Q: What is the target, and where is the site?

A: It is a 2Fe-2S ferredoxin from Pseudomonadota, a type of iron-sulfur protein that carries electrons. The site spans several strands and nearby loops, including the start of the chain. All structures and binding effects here are model predictions, not experimental findings.

Q: The target sequence is MSYYTKHVFICTHQREDGKECCNDKKSSEIFDYAKKKCISMKIQRKGGMRVNKAGCLDRCTEGPVLVIYPDNIWYKYETKDDIDEIITSHIVNDKIVQRLKI

The starting design, a 69-residue minibinder, is GPGYNDKLYIELPEDAPHIISLVIHLGRAKIEIENEEYKDEIIERLKKILKEKGLEYRFEGDLVYVKKN

A model of the two together, with the target as the first chain:
């Protein structure tokens, strides 16, 4: 039984071998944005949600990506507005953002 | 994949259940423990979850390998 009801993993990966990966600068900025937003909304807590950064999640050619567990739903995003929609719709209201789902 | 670039970052023992979900997805991952104070507890929690799921697993330092049955 999970401590968090929604757990978000944002790929911030940079590959040293030059292969394609999630955009590291944009992804890192998005991770910082998402983490700060969830903390300020006071939803990162026991029984709530958590955001972790991750390295390569083996979907970099589709990236930039994030995944939400336990739901196992993957999203491709481009902007902070996309992140806002994922947080308010999926994390808070338990409704999948179909337009971003991959 | 090349291995070192598939890092999973974990800070708290409570992260472990979903970290294991990602390890299963990847088959192999490097576990980066962000809070050394919880290192032993995190490792034990990861192993416990892997055992409870009945998965074949192996640790080589901070690398974890998982084989689905």
């Amino acid at each position: 039984m999970s401590y968090y009801t929604k757990h978000v993993f944002i790929c911030t990966h940079q590959r040293e071998d030059g292969k394609e990966c999630c955009n590291d600068k944009k992804s890192s900025e998005i991770f910082d944005y998402a983490k700060k937003k969830c903390i300020s909304m006071k939803i990162q807590r026991k029984g709530g949600m958590r955001v972790n950064k991750a390295g390569c999640l083996d979907r970099c050619t589709e990236g930039p990506v994030l995944v939400i567990y336990p739901d196992n739903i993957w999203y491709k995003y481009e902007t902070k507005d996309d992140i806002d929609e994922i947080i308010t719709s999926h994390i808070v209201n338990d409704k999948i953002v179909q337009r971003l789902k991959i | 994949g090349p291995g070192y670039n598939d890092k999973l970052y974990i800070e708290l023992p409570e992260d472990a259940p979903h970290i294991i979900s990602l390890v299963i997805h990847l088959g192999r991952a490097k576990i980066e423990i962000e809070n050394e104070e919880y290192k032993d507890e995190i490792i034990e929690r990861l192993k416990k979850i892997l055992k409870e799921k009945g998965l074949e697993y192996r640790f080589e330092g901070d690398l974890v390998y998982v084989k689905k049955n």

Each mutant is compared with the template, the best design so far. First, the binder's helical His18 hydrogen-bonds to target His7 and packs against that residue, Phe9, Tyr69 and Pro70. What does His18 to Glu do?

A: It gives a poorer predicted binder, with no reliable placement on the target. A charged carboxylate probably suits these aromatic surroundings less well than a ring.

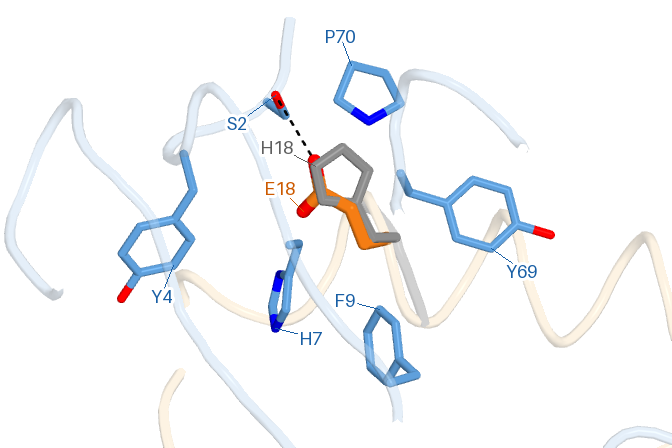
His18 to Glu near target His7, Phe9, Tyr69 and Pro70, with the old side chain gray, the new one orange and target residues blue. Here and below, any dashes link polar atoms that lie close in one sampled model; the text follows the consensus of the predictions, so the two can differ.

Q: What about Glu11 to Trp, Glu14 to Met and Leu26 to Phe together? The originals respectively form a salt bridge with target Arg50, rest against Tyr3 and touch Leu57.

A: That mutant is a far poorer predicted binder, and its docking is uncertain. Losing the salt bridge or adding bulk could be responsible, but the edits cannot be separated.

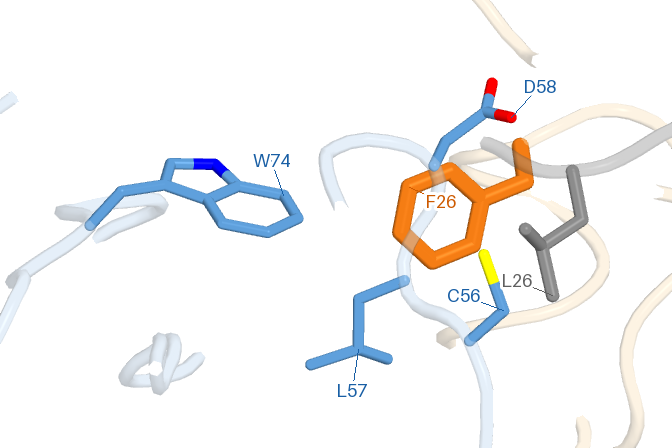
Leu26 to Phe beside target Cys56, Leu57, Asp58 and Trp74.

Q: And Leu26 to Ile alone, at that helix contact with target Leu57?

A: Again the result is a far poorer predicted binder, without a dependable bound structure. Isoleucine is just as hydrophobic, so its branching near the backbone may fit the helix or the contact badly.

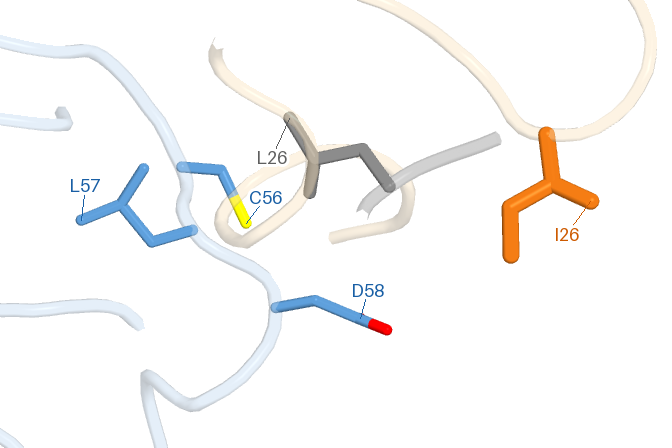
Leu26 to Ile, overlaid on the template's pose, near target Cys56, Leu57 and Asp58.

Q: The binder's helical Leu22 sits against target Phe9, Leu57 and Tyr69. How does Leu22 to Lys fare?

A: It is a far poorer predicted binder. No convincing complex emerges, plausibly because burying a charge in this hydrophobic patch is costly.

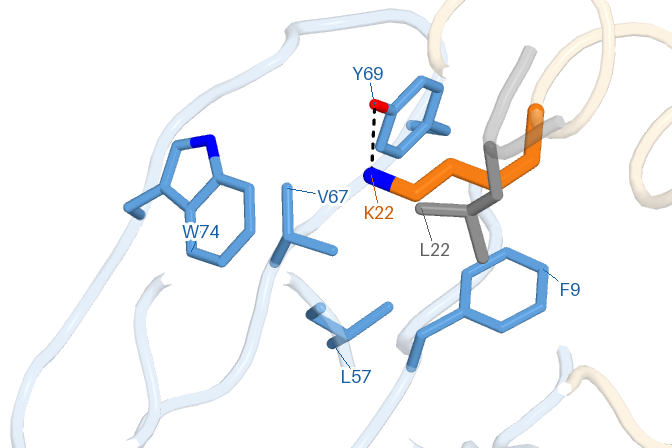
Leu22 to Lys among target Phe9, Leu57, Val67, Tyr69 and Trp74.

Q: Pro17, in the same binder helix, has no steady target contact. What follows from Pro17 to Glu?

A: A better predicted binder, which becomes the template. Glu17 lies against target Ser2 and hydrogen-bonds to its side chain and backbone. This new attachment probably helps, and removing proline may also steady the helix.

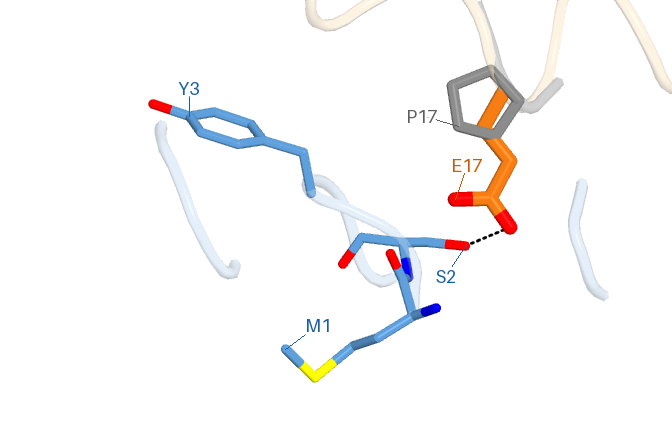
Pro17 to Glu beside target Met1, Ser2 and Tyr3.

Q: Next come Lys7 to Asp, Tyr9 to Asp and Asp15 to Gln. On the binder's first strand, Lys7 pairs backbones with target Gly55, while Tyr9 bonds through its backbone to Asn52 and covers Lys53 and Ala54. Helical Asp15 contacts target His7, Arg50 and Asn52.

A: Together they make a far poorer predicted binder, with no trustworthy pose. Aspartate is a weak strand former, so two may disrupt the pairing, though no edit is isolated.

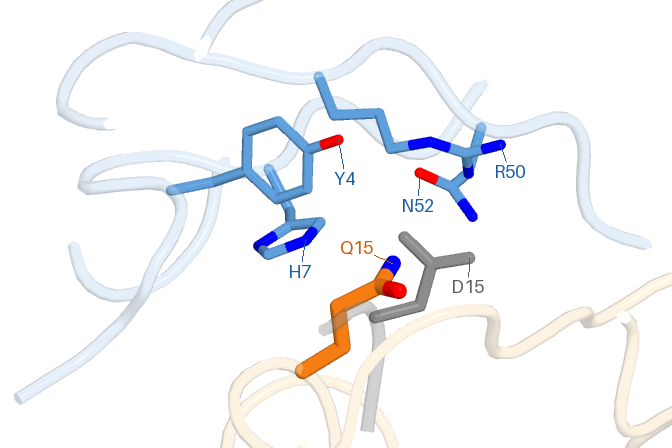
Asp15 to Gln near target Tyr4, His7, Arg50 and Asn52.

Q: What of Ile19 to Lys, where the binder helix meets target Phe9?

A: This is a far poorer predicted binder whose position remains unresolved. The likely cost is putting a charge where a hydrophobic side chain covers an aromatic ring.

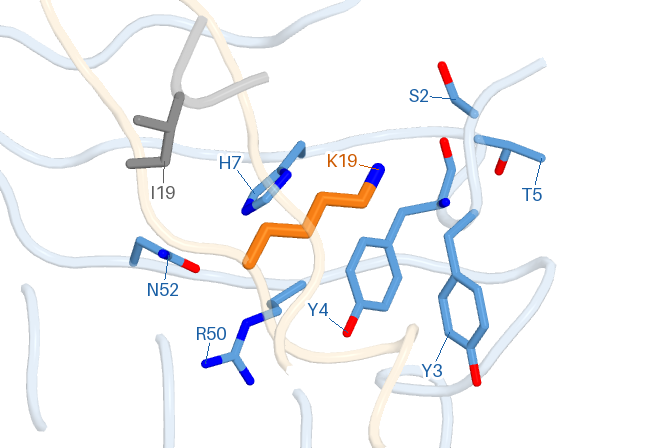
Ile19 to Lys, overlaid on the template's pose, with target Tyr4, His7, Arg50 and Asn52.

Q: Consider His18 to Asn, Leu22 to Pro and Glu34 to Asp. The first two occupy the patch around target Phe9, with His18 now also bonding to Ser2. Glu34, in a binder loop, forms a salt bridge with target Lys53.

A: The combination is a poorer predicted binder. Asn18 keeps its hydrogen bonds but leaves target Phe9 and Tyr69, Pro22 loses Leu57, and Asp34 loses the bridge. Shorter reach and a proline within the helix could both contribute.

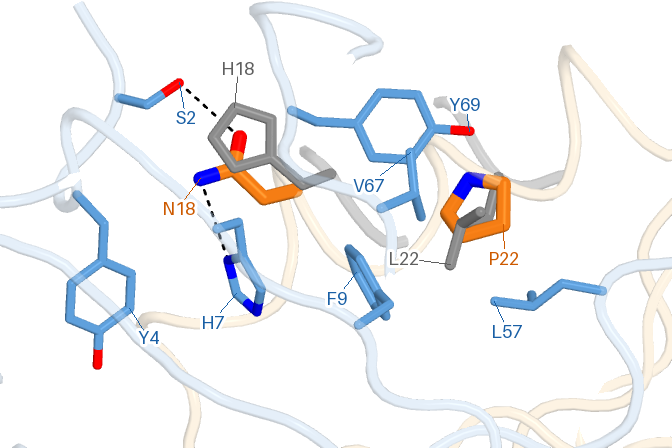
His18 to Asn and Leu22 to Pro near target His7, Phe9, Leu57 and Tyr69.

Q: How about Glu14 to Asp, His18 to Thr and His25 to Lys? In the template helix, Glu14 touches target Tyr3 and Tyr4, His18 bonds to Ser2 and His7, and His25 bonds to Leu57's backbone and rests on Trp74.

A: A poorer predicted binder results. Asp14 loses target Tyr4, Thr18 loses Ser2, and Lys25 trades both partners for Tyr69. The binder's Leu22 also leaves target Leu57. These losses seem to outweigh new polar contacts elsewhere.

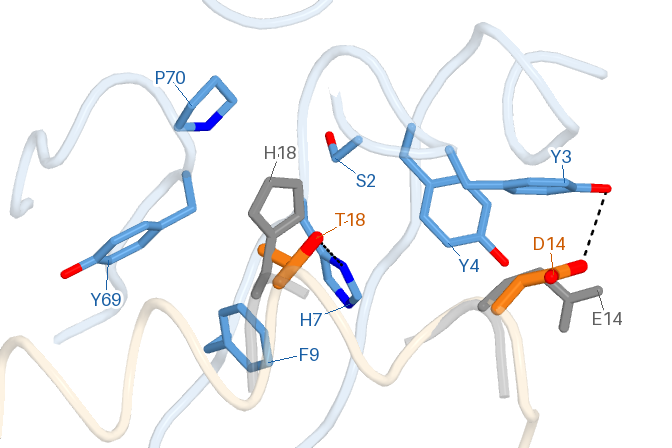
His18 to Thr and Glu14 to Asp near target Tyr3, Tyr4, His7 and Phe9.

Q: The binder's loop residue Tyr4 only grazes target Arg15 and Cys56. Does Tyr4 to Ser matter?

A: The mutant is a comparable predicted binder, and the template stays. Ser4 merely brushes target Gly55, suggesting the ring contributes little.

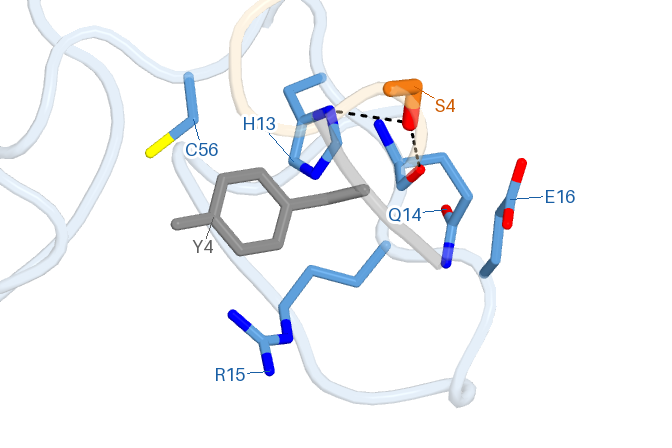
Binder Tyr4 to Ser near target His13, Arg15 and Cys56.

Q: What does His18 to Asn do alone, given the histidine's contacts with target Ser2, His7, Phe9 and Tyr69?

A: It yields a poorer predicted binder. Asn18 loses the Ser2 bond but keeps the other partners. A small amide may fill this space less well than histidine's ring.

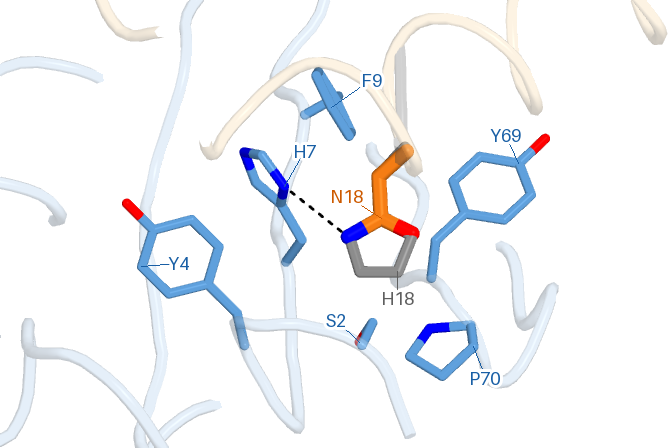
His18 to Asn near target Ser2, His7, Phe9 and Tyr69.

Q: Take Gly1 to Leu, Glu11 to Asp and Glu34 to Arg, all in binder loops. Gly1 skims target Glu16, while the glutamates pair with Arg50 and Lys53 respectively.

A: This predicted binder is about as good as the template, which is retained. Leu1 has no steady contact, Asp11 preserves the Arg50 bridge, and Arg34 puts a like charge beside Lys53. The Lys53 bridge looks dispensable, unless extra packing elsewhere compensates.

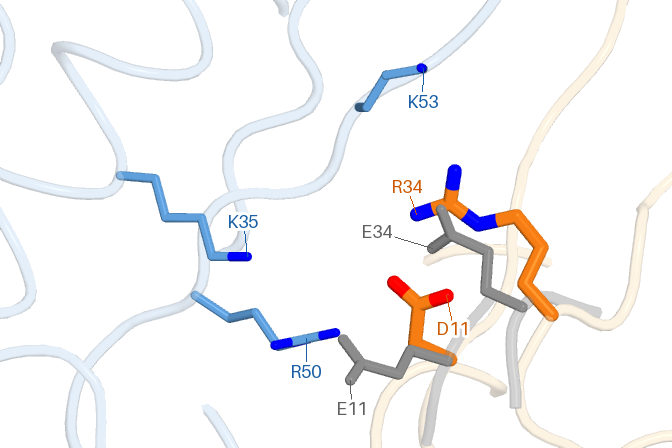
Glu11 to Asp and Glu34 to Arg near target Lys35, Arg50 and Lys53.

Q: And Tyr9 to Ile, Glu14 to Thr and Glu17 to Asn? The originals contact target Asn52 through Ala54, Tyr3 and Tyr4, and Ser2, respectively.

A: They produce a far poorer predicted binder that cannot be placed with confidence. Shortening three contacting side chains may loosen both strand and helix, but their shares are unknown.

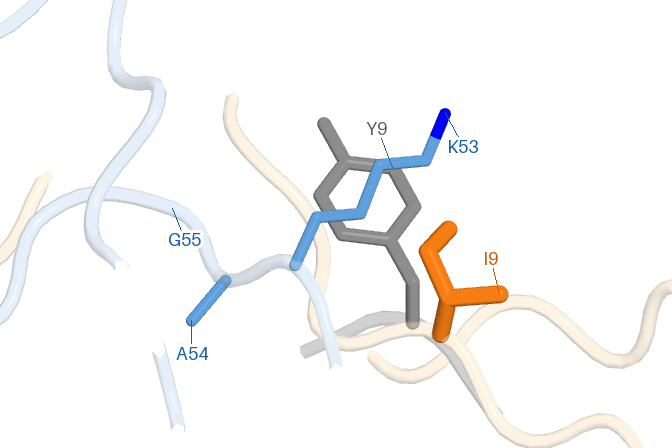
Tyr9 to Ile beside target Lys53, Ala54 and Gly55.

Q: What happens with just Glu14 to Ile, against target Tyr3 and Tyr4?

A: The mutant is a far poorer predicted binder. Ile14 retains only Tyr3, as Asp14 does. Glutamate's reach may matter, although one lost contact hardly explains so large a drop.

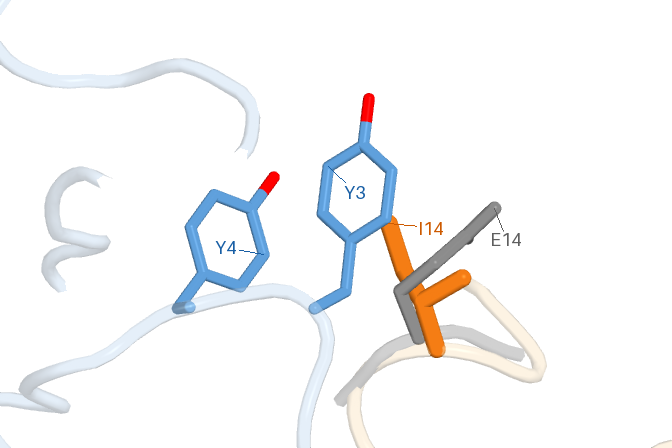
Glu14 to Ile beside target Tyr3 and Tyr4.

Q: Now Tyr4 to Thr, Asn5 to Ser and Leu22 to Phe. The two binder loop residues lightly touch the area around target Cys56, and Leu22 meets Phe9, Leu57 and Tyr69.

A: The outcome is a far poorer predicted binder. Thr4 and Ser5 have no stable contacts. Phe22 adds target Val67 and Trp74, but binder His25 and Leu26 lose their grip on Trp74 and Leu57. The larger ring may pry the helix away, though it is not tested alone.

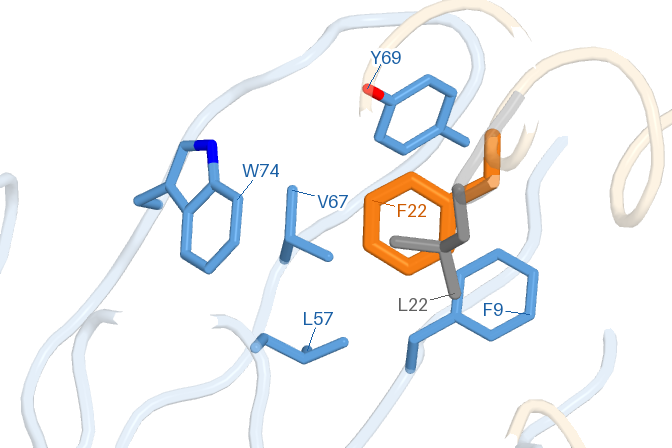
Leu22 to Phe among target Phe9, Leu57, Val67, Tyr69 and Trp74.

Q: Leu12, in a binder loop, lies against target Arg50. What does Leu12 to Arg bring?

A: A far better predicted binder, and the new template. Arg12 still packs against Arg50 despite their like charges. Binder Lys7 gains a backbone bond with target Cys56 and His18 reaches target Tyr4, while other contacts, including two with Leu57, disappear. The interface may settle differently, but the contacts do not clearly explain the gain.

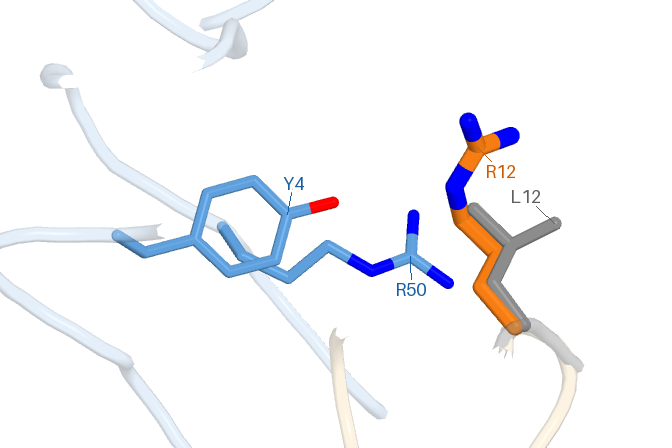
Leu12 to Arg near target Tyr4 and Arg50.

Q: Next door, Glu11 forms its salt bridge with target Arg50. What about Glu11 to Leu?

A: That makes a far poorer predicted binder. Leu11 scarcely reaches Arg50, and the binder strand loses backbone bonds to target Cys56 and Asn52. Since aspartate is tolerated here in an earlier combination, negative charge probably anchors this region.

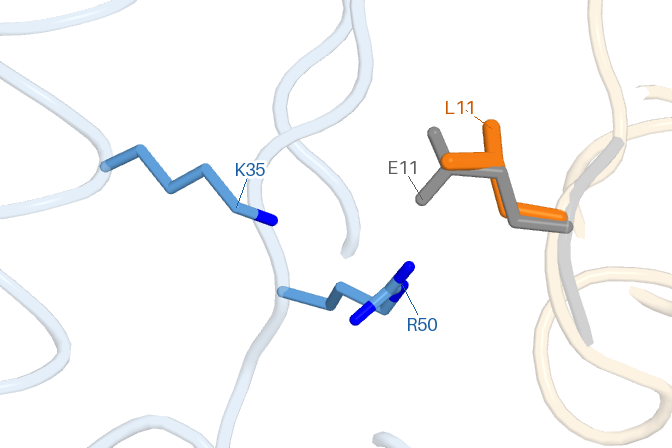
Glu11 to Leu near target Lys35 and Arg50.

Q: How do Asp6 to Ser, Tyr9 to Phe and Asp15 to Ser fare? On the binder strand, Asp6 sits near the like-charged target Asp58, and Tyr9 contacts Asn52 through Ala54. Asp15 touches target His7 and bonds to Arg50 and Asn52.

A: This mutant is a better predicted binder, so all three edits enter the template. Ser6 hydrogen-bonds to target Cys56's backbone, Phe9 keeps Lys53 and Ala54 but loses Asn52, and Ser15 trades its old bonds for one to His7. Arg12 leaves target Arg50. Less charge repulsion may help, but no edit can take sole credit.

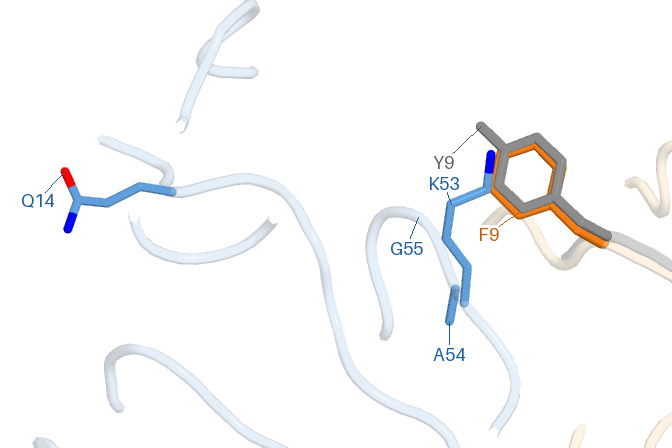
Binder Tyr9 to Phe near target Gln14, Lys53, Ala54 and Gly55.

Q: What about Phe9 to Leu, Glu14 to Arg and His18 to Met? Binder Phe9 covers target Lys53 and Ala54, Glu14 meets Tyr3 and Tyr4, and His18 bonds to His7 amid Lys6, Phe9, Tyr69 and Pro70.

A: They give a far poorer predicted binder. Leu9 keeps its partners, and Arg14 bonds to target Tyr3 but loses Tyr4. Met18 loses the His7 bond along with target Lys6 and Phe9. Binder Glu17, His25 and Leu26 also shed contacts, suggesting a displaced helix.

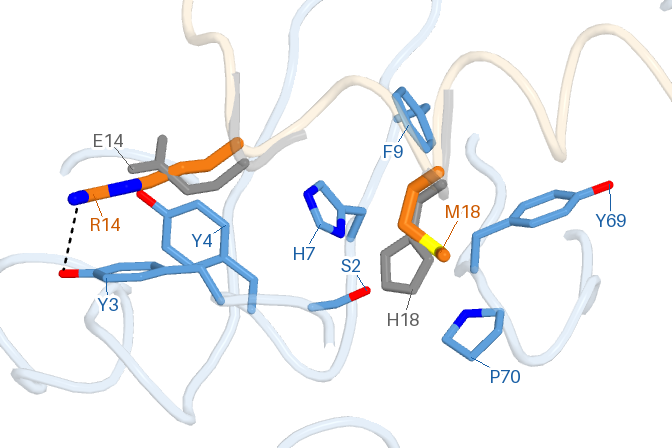
His18 to Met and Glu14 to Arg near target Tyr3, Tyr4, His7 and Phe9.

Q: Which design is best overall?

A: The one carrying Asp6 to Ser, Tyr9 to Phe, Leu12 to Arg, Asp15 to Ser and Pro17 to Glu. It is a far better predicted binder than the start, with a confidently modelled interface.

Its sequence is GPGYNSKLFIERPESAEHIISLVIHLGRAKIEIENEEYKDEIIERLKKILKEKGLEYRFEGDLVYVKKN

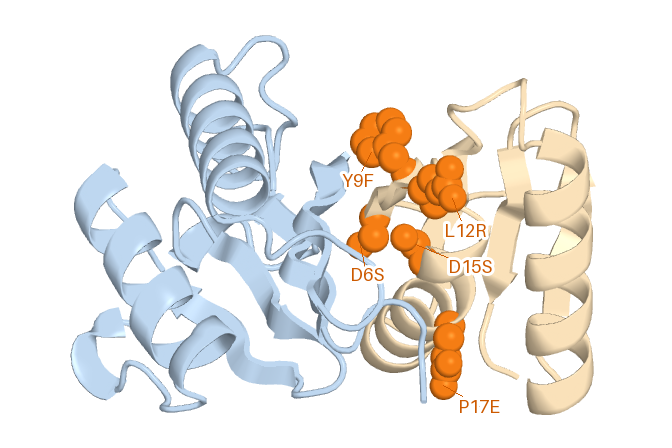
The final complex, with the target pale blue, the binder pale orange and side chains changed from the start as orange spheres.

Q: What does this target want from a binder?

A: The predictions favor a strand pairing with target Gly55 and Cys56, and a helix covering the patch around target Phe9, Tyr69 and Leu57. On the binder helix, they favor histidine at 18, hydrophobic Ile19, Leu22 and Leu26, and glutamates at 14 and 17 reaching target Ser2 through Tyr4. In the preceding loop, they favor an acid at 11 facing target Arg50 and, for unclear reasons, arginine at 12. Serines at 6 and 15 with an aromatic ring at 9 do well as a set.

They disfavor charges at binder positions 18, 19 and 22, isoleucine at 14 or 26, and losing the acid at 11. Extra bulk at 22 is also suspect, since its added contacts come with losses farther along the helix.